Antibody Fv substitutions against a VOC domain-containing protein

The target is a VOC domain-containing protein, and the sequence used here may be just one domain of it.

Target sequence: MASTWDWLVVDCANPRALAEFWSRVLNFKILEEDAESVSLGMDEGTFPKILFLRTPDPKTGKNRLHLDLTPDDQAAEVERICALGARRVDIGQGEQSWVVLADPEGNEFCVLRGQGG

Starting Fv: VH: DVQLQESGPSLVKPSQTLSLTCSVTGDSITDYRQSWIRKFPGNRLEYMGYVDKDGDTKYNPSLKSRISITRDTSKNQYYLDLNSVTTEDTATYYCANSGGRYWGQGTLVTVSA VL: DIVLTQSPATLSVTPGNSVSLSCRASQSSSSAVHWYQQKSHESPRLLIKYNTYLASGIPSRFRGRGRGTRFRLSINSVETEDFGMYFCQQTYNGLVTFGGGTKLEIK

This is the structural model for those sequences.
Amino acid sequence: MASTWDWLVVDCANPRALAEFWSRVLNFKILEEDAESVSLGMDEGTFPKILFLRTPDPKTGKNRLHLDLTPDDQAAEVERICALGARRVDIGQGEQSWVVLADPEGNEFCVLRGQGG
Amino acid sequence: DVQLQESGPSLVKPSQTLSLTCSVTGDSITDYRQSWIRKFPGNRLEYMGYVDKDGDTKYNPSLKSRISITRDTSKNQYYLDLNSVTTEDTATYYCANSGGRYWGQGTLVTVSA
Amino acid sequence: DIVLTQSPATLSVTPGNSVSLSCRASQSSSSAVHWYQQKSHESPRLLIKYNTYLASGIPSRFRGRGRGTRFRLSINSVETEDFGMYFCQQTYNGLVTFGGGTKLEIK
């Protein structure tokens, strides 16, 4: 028997702002929220979920875990996500089929080539 | 430094409307869900409902059309109206922040002829 | 609808000993459980969020665990200020359900 992956937990400086960003990127609902924590999910009955928890600790380097997102259209999705507050970053990846972005708190993630191409 | 305080009558006659006010300081009522909870004699807690940051409400089905939660954002207050009360509505009423981090002191409301 | 059943209803303990309180949901959901303490003549106080995370200002002698239908609150080395009522709580579809509570009292 193996474990079930239920939650991704993101330590962050501003749970509300970061959760609002990711809710719009993933089209997830805000399930519960207060000043120090916000939870997201597709709905209340579906795993996995994401929990944003306030921490005073700053990010000091590149994340060693990151999300990979599969869009319908990569270029359109990158534009949409950047309009929500992400930025393109260069972490040494070179020329690749995926695009590396950072969320508003600097967490790196990838937008893969879309299903249509 | 967030504080919630309930106010309203401590005695209500059966069939009348119980009306309570929650005054909030130190935070805006437009930031989080604002809830009403009551505690019956015997220590049973019942969630009554909420008004959220957008002004939308959701109520415990057990209270159906008897309950109304409203707010006045200019006064940073929200309100409970419970219609057609009976002695079974005798309880301590609390207002609370949606995360349950902040609660008022509670106000005992007795429903008695 | 989810019913939360807490056991035992009353738990007597000598300060310094450890205890574990149980909360059982009537059906499995993906909702987390939160835990509250309520002392006599006080408002409820949030202890544990999302099964395991201490609320701000809560001492580390409190621990929560569980998932699915079975959840527990542990108190290591109970202190005299810990006596009172303990409630578990879930949120489902925006609405909150509380358990019936466990009274922690001095032995």

The site centres on a group of strands. One stretch of the target, from Glu32 to Glu36, is strongly acidic, and nearby lie the hydrophobic side chains of Trp7, Leu51 and Leu53. A helix contributes Arg16, while a loop from Glu44 to Phe47 leads toward Lys49. In the starting design, VH meets Arg16 and the acidic stretch, and VL covers the strands and that loop. Numbering is sequential along each chain and follows no antibody scheme.

All structures and effects described here come from computation, not from experiment. Each variant is built on the working design, the best so far, and compared with it.

The first variant combines VL S56D and VL G94P and is predicted to bind far worse. No reliable pose emerges, so only the old contacts offer clues. VL Ser56 lies at the fringe of target Glu36, where aspartate would bring like charges together. VL Gly94 makes a backbone hydrogen bond to target Glu44, and proline has no amide hydrogen to donate. Either change could be responsible, and neither is kept.

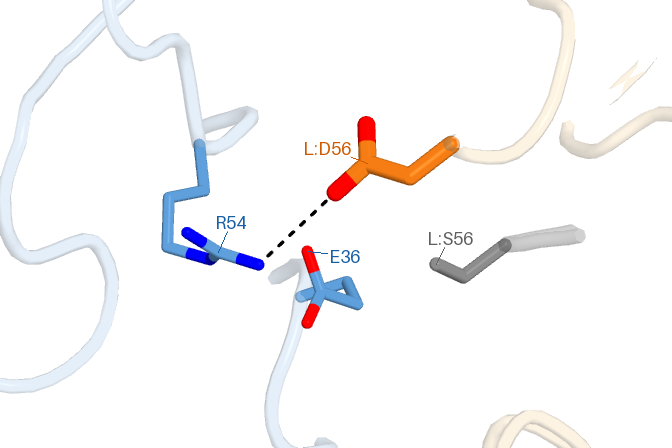
VL S56D is shown with target Glu36 and Arg54, with the old side chain gray, the new one orange and target residues blue, as in all the close-ups. Here and below, any dashes link polar atoms that lie close in one sampled model; the text counts only contacts that most of the models share.

With VH G99V and VL Y53K, predicted affinity decreases sharply and the model cannot place the Fv with confidence. VH Gly99 only grazes target Glu33 and Asp34, whereas VL Tyr53 rests against target Leu51 and Leu53. Lysine is a poor substitute for an aromatic ring on that hydrophobic patch, although the branched valine may also fit badly. The pair is dropped.

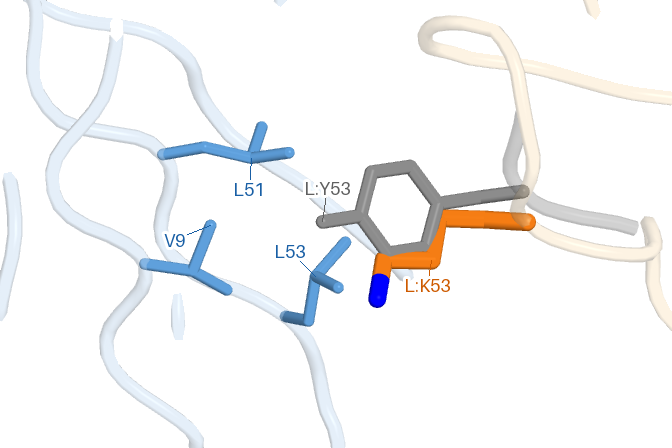
VL Y53K is shown with target Val9, Leu51 and Leu53.

VH S98N together with VL S30G leaves predicted binding about the same. VH Ser98 hydrogen-bonds to the backbone of target Glu33, while the asparagine lies against Asp34 and bonds to the backbone of Ala35. VL Ser30 bonds to target Glu44 and Lys49 and touches Gly45 and Phe47; the glycine merely brushes Asp6, Trp7 and Phe47. Elsewhere, new salt bridges to target Glu32 and Asp34 appear as hydrogen bonds to Glu32 and Ser37 disappear. Gains and losses seem to cancel, and the starting design stays.

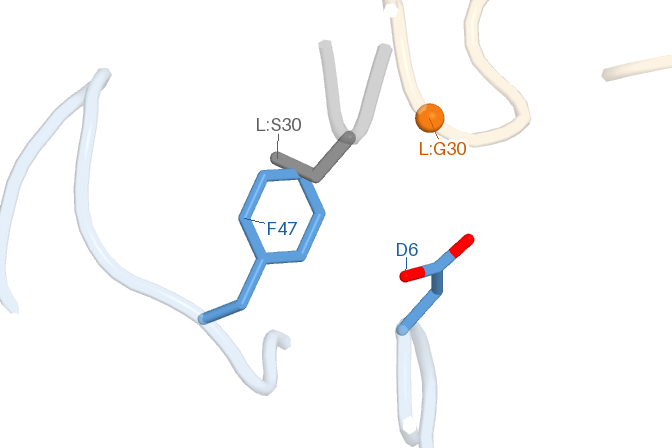
VL S30G is shown with target Asp6 and Phe47, the old binder laid onto the new pose.

Pairing VL Y50G with VL S56D is predicted to destabilize the complex severely, leaving no dependable pose. VL Tyr50 sits in the middle of the site, against target Trp7, Glu32, Ser39 and Leu51, and hydrogen-bonds to Ser39. Glycine would leave that space empty. However, Asp56 has now appeared in both this variant and another heavy loss, so the tyrosine cannot be assigned the whole effect. Both are discarded.

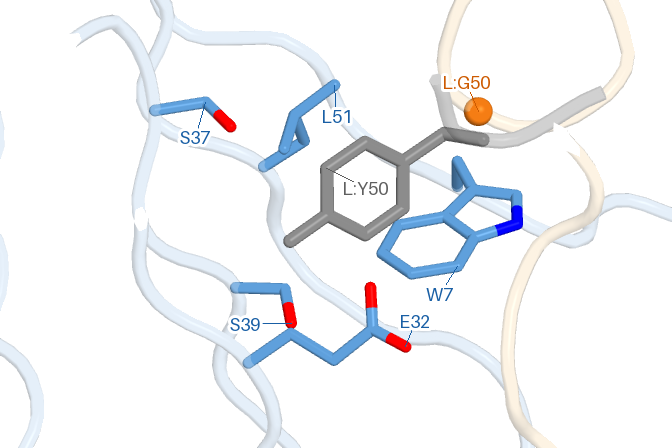
VL Y50G is shown with target Trp7, Glu32, Ser37, Ser39 and Leu51.

VH G99L and VL T52R together are predicted to boost binding. Where VH Gly99 hardly reached the acidic stretch, leucine lies against target Glu32, and VL Tyr50 gains a hydrogen bond to that residue's backbone. Even a glutamate offers methylene groups for a nonpolar side chain to cover. VL position 52 makes no lasting contact as threonine or arginine, though added positive charge may suit this acidic surface from a distance. Their shares cannot be separated, and both enter the working design.

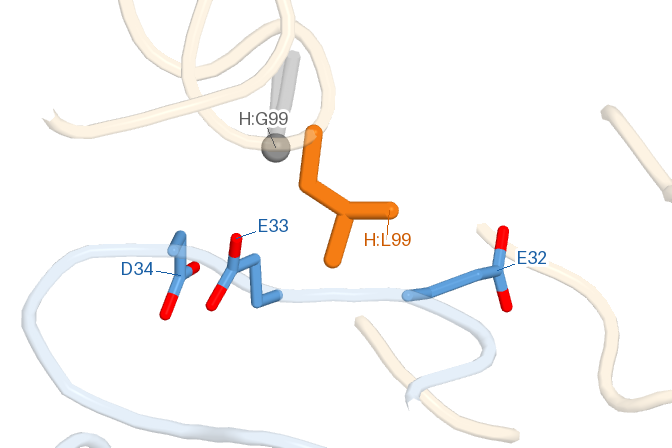
VH G99L is shown with target Glu32, Glu33 and Asp34.

A variant carrying VH D31Q and VH Y32K is much less likely to bind, by the model, which finds no convincing arrangement for it. VH Asp31 forms a salt bridge and a backbone hydrogen bond with target Arg16, and VH Tyr32 covers target Glu33 and Asp34. The substitutions remove a complementary charge and a broad ring, and may put a positive charge near Arg16. Having acidic neighbours is evidently no guarantee for lysine. The working design is unchanged.

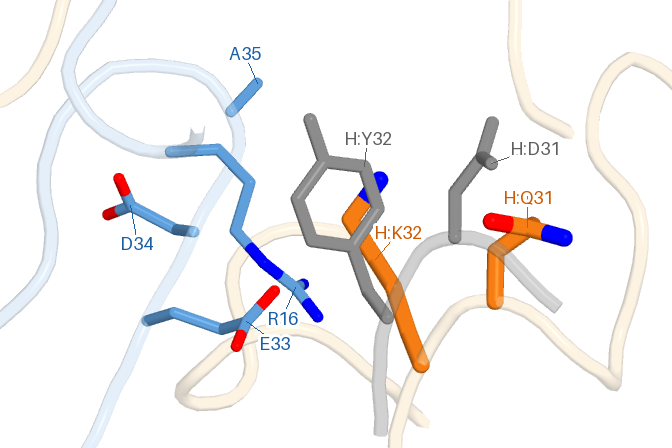
VH Y32K and VH D31Q are shown with target Arg16, Glu33, Asp34 and Ala35.

VL G94N, made alone, is predicted to diminish binding drastically, with no trustworthy pose remaining. Asparagine could in principle keep the backbone hydrogen bond that VL Gly94 makes to target Glu44. The likely inference is that this part of CDR-L3 has little room for a side chain, or needs a backbone shape that glycine adopts most easily. Glycine stays.

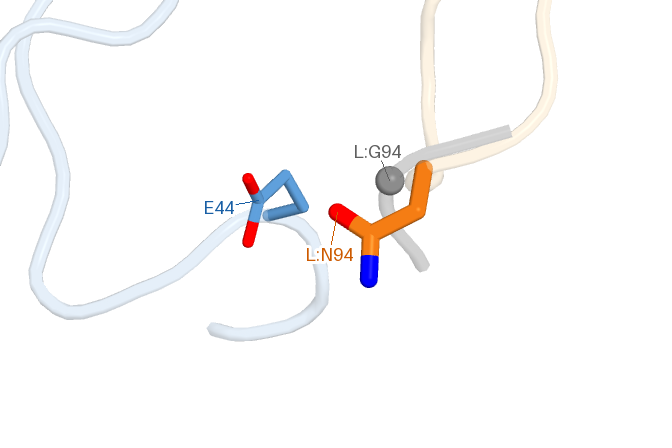
VL G94N is shown with target Glu44.

Predicted affinity increases with VL S31A. Serine and alanine alike make only glancing contact with target Glu44 and Lys49, so the local contacts do not explain the gain. Elsewhere, VL Ser30 comes to rest against target Thr46 and VH Tyr32 against target Arg16, suggesting that losing the hydroxyl lets the Fv settle a little differently. Ala31 is carried forward.

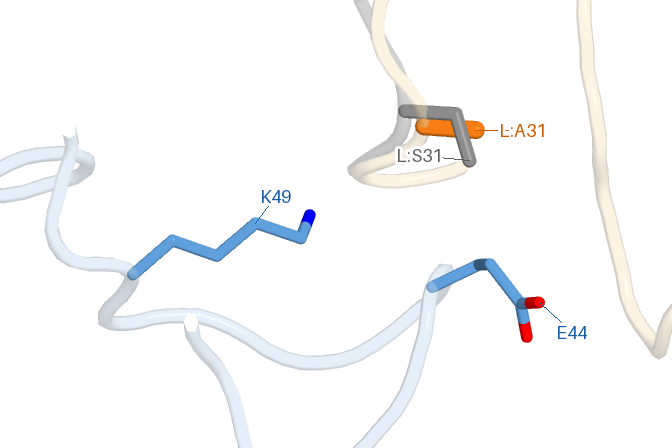
VL S31A is shown with target Glu44 and Lys49.

Combining VL S30G with VL N93D is predicted to bind far worse, and the complex no longer has a well-defined pose. VL Ser30 had been touching target Gly45, Thr46 and Phe47 and bonding to Gly45 and Lys49. VL Asn93 sits at the edge of target Glu44, where aspartate invites repulsion. Since Gly30 was tolerated in an earlier pairing, the new charge is the stronger suspect, though it is not tested alone. Neither is adopted.

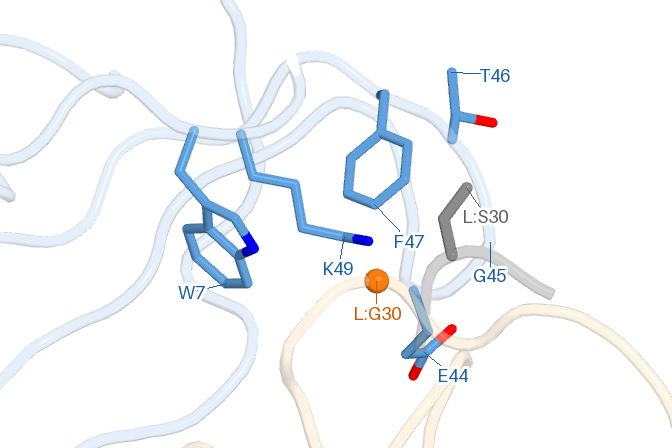
VL S30G is shown with target Trp7, Glu44, Gly45, Thr46, Phe47 and Lys49, the variant laid onto the earlier design's pose.

VH D56N with VL A32P is predicted to stabilize the complex. VL Ala32 scarcely reaches target Trp7 and Glu32, but the proline ring sits against Trp7, a common and favorable pairing. Proline may also steady CDR-L1, where Ser30 gains hydrogen bonds to target Glu44, Thr46 and Lys49. VH position 56 has no persistent contact before or after, although removing a negative charge could help against an acidic target. Both join the working design, with the credit undivided.

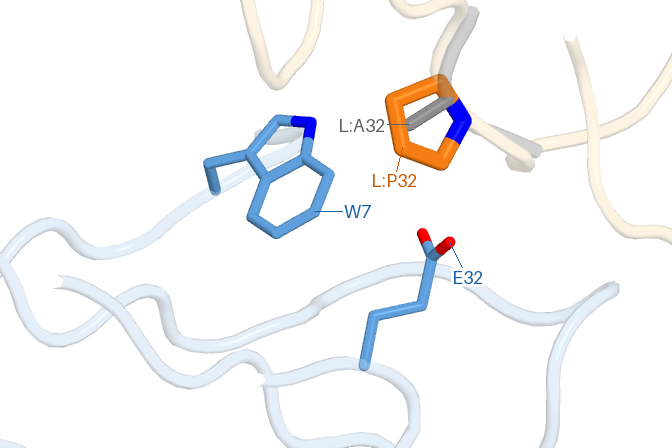
VL A32P is shown with target Trp7 and Glu32.

VH L99Y makes no appreciable difference to predicted affinity. The leucine now spans target Glu32, Glu33 and Asp34; tyrosine keeps the Glu32 contact and hydrogen-bonds to the backbone of target Leu31. VH Arg101 gains salt bridges to Glu32 and Asp34, but VH Lys53 loses one to target Glu20 and VL Tyr50 loses its bond to the Glu32 backbone. The position appears to accept either bulky residue, and leucine is retained.

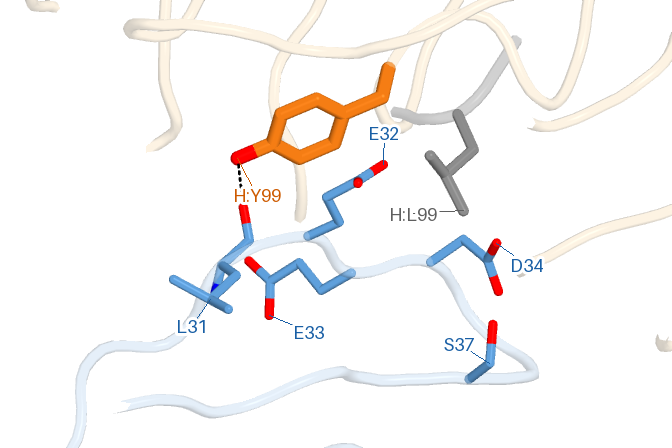
VH L99Y is shown with target Leu31, Glu32, Glu33, Asp34 and Ser37.

On its own, VL S30G is predicted to bind better. The serine's contacts with target Glu44 through Phe47 vanish, leaving the backbone hydrogen bond to target Lys49, and VH Asp31 loses its salt bridge to target Arg16. These losses do not explain an improvement. Glycine may relieve strain in a loop that now holds Ala31 and Pro32, which would also fit its failure to help in earlier backgrounds, though other substitutions accompanied it there. Gly30 becomes part of the working design.

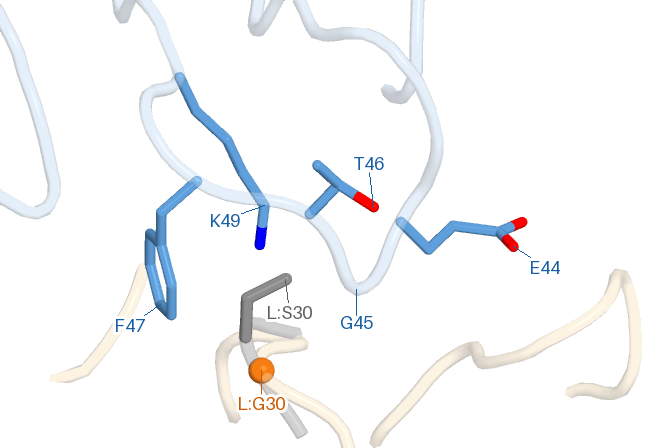
VL S30G is shown with target Glu44, Gly45, Thr46, Phe47 and Lys49.

The reversal VL G30S, joined by VL G94P, is predicted to diminish binding. Serine recovers its network with the target loop and Lys49, and the salt bridge between VH Asp31 and target Arg16 returns. Proline, however, gives up the backbone hydrogen bond of VL Gly94 to target Glu44, and VL Asn93 loses its own bond to that residue. Restoring serine already undoes a predicted gain, so the cost of proline is uncertain. Both glycines remain.

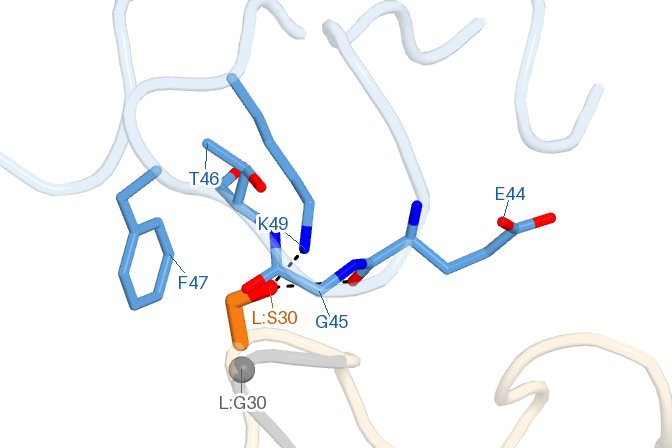
VL G30S is shown with target Glu44, Gly45, Thr46, Phe47 and Lys49.

For VH D31G plus VL Y50N, predicted affinity decreases steeply and no credible pose is found. VH Asp31 holds target Arg16 through its backbone, a bond that glycine could keep in principle, though without the complementary charge. VL Tyr50 bonds to the backbone of target Glu32 and lies against Glu32, Ser39 and Leu51, a span that asparagine is probably too short to cover. The two effects cannot be separated, and the pair is rejected.

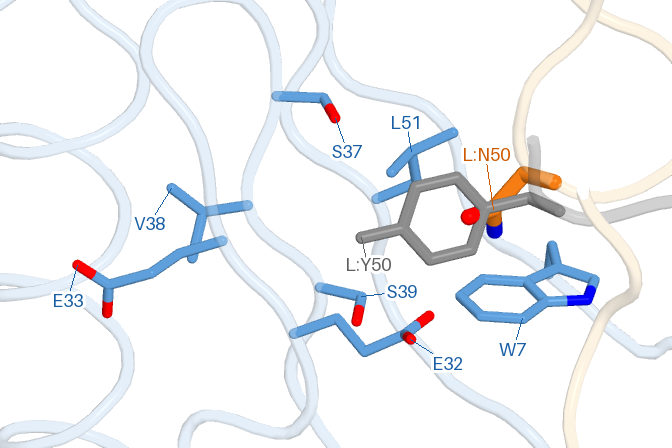
VL Y50N is shown with target Trp7, Glu32, Glu33, Ser37, Val38, Ser39 and Leu51.

With VH S98Y and VL S56N, the Fv is less likely to bind, by the model. Tyrosine extends the contact of VH Ser98 from target Asp34 to Ala35, but VH Tyr32 loses touch with Asp34 and VL Tyr92 with target Gly45. VL position 56 stays at the margin of target Glu36. The large ring may crowd its neighbours, although it is not isolated here. Neither substitution is kept.

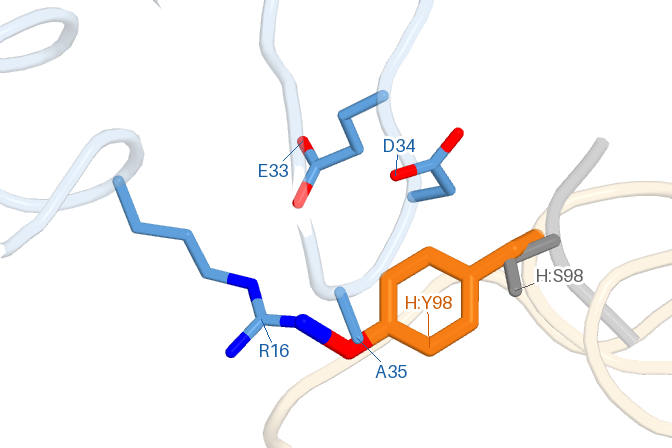
VH S98Y is shown with target Arg16, Glu33, Asp34 and Ala35.

The best design overall carries VH D56N and G99L with VL S30G, S31A, A32P and T52R. It is predicted to bind far better than the starting design, and its interface is modelled with confidence.

Final Fv: VH: DVQLQESGPSLVKPSQTLSLTCSVTGDSITDYRQSWIRKFPGNRLEYMGYVDKDGNTKYNPSLKSRISITRDTSKNQYYLDLNSVTTEDTATYYCANSLGRYWGQGTLVTVSA VL: DIVLTQSPATLSVTPGNSVSLSCRASQSSGAPVHWYQQKSHESPRLLIKYNRYLASGIPSRFRGRGRGTRFRLSINSVETEDFGMYFCQQTYNGLVTFGGGTKLEIK

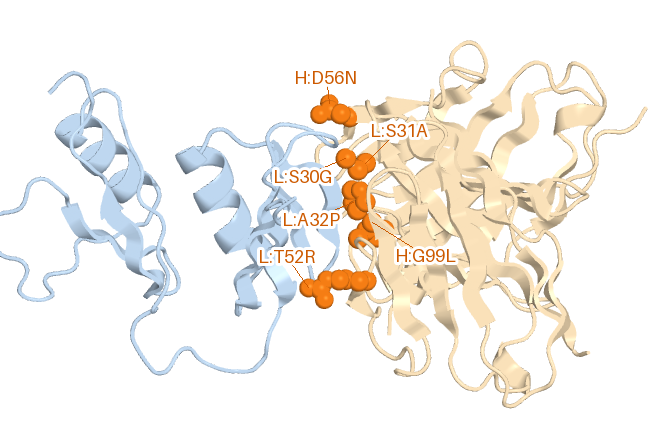
The final complex is shown with the target pale blue, the binder pale orange and the side chains that differ from the start as orange spheres.

The predictions favor a binder that meets the target's acids with bases and hydrogen-bond donors: VH Lys53 at Glu33, VH Arg101 at Glu36, VL Lys49 at Asp34, VL Arg67 at Asp6 and VL His34 at Glu32. They also favor nonpolar cover, with leucine or tyrosine at VH 99 over Glu32 and proline at VL 32 against Trp7. The tyrosines at VH 32, VL 50 and VL 53, and VH Asp31 beside target Arg16, look worth preserving, though each was replaced only in a pair. Near the target's Glu44 loop and Lys49, small residues and backbone hydrogen bonds are preferred, with glycine at VL 94 and, in the final CDR-L1, glycine at 30 and alanine at 31. The clearest thing to avoid is a side chain at VL 94. On weaker evidence, the predictions also disfavor new acids at VL 56 or 93, next to target Glu36 and Glu44, and a large ring at VH 98.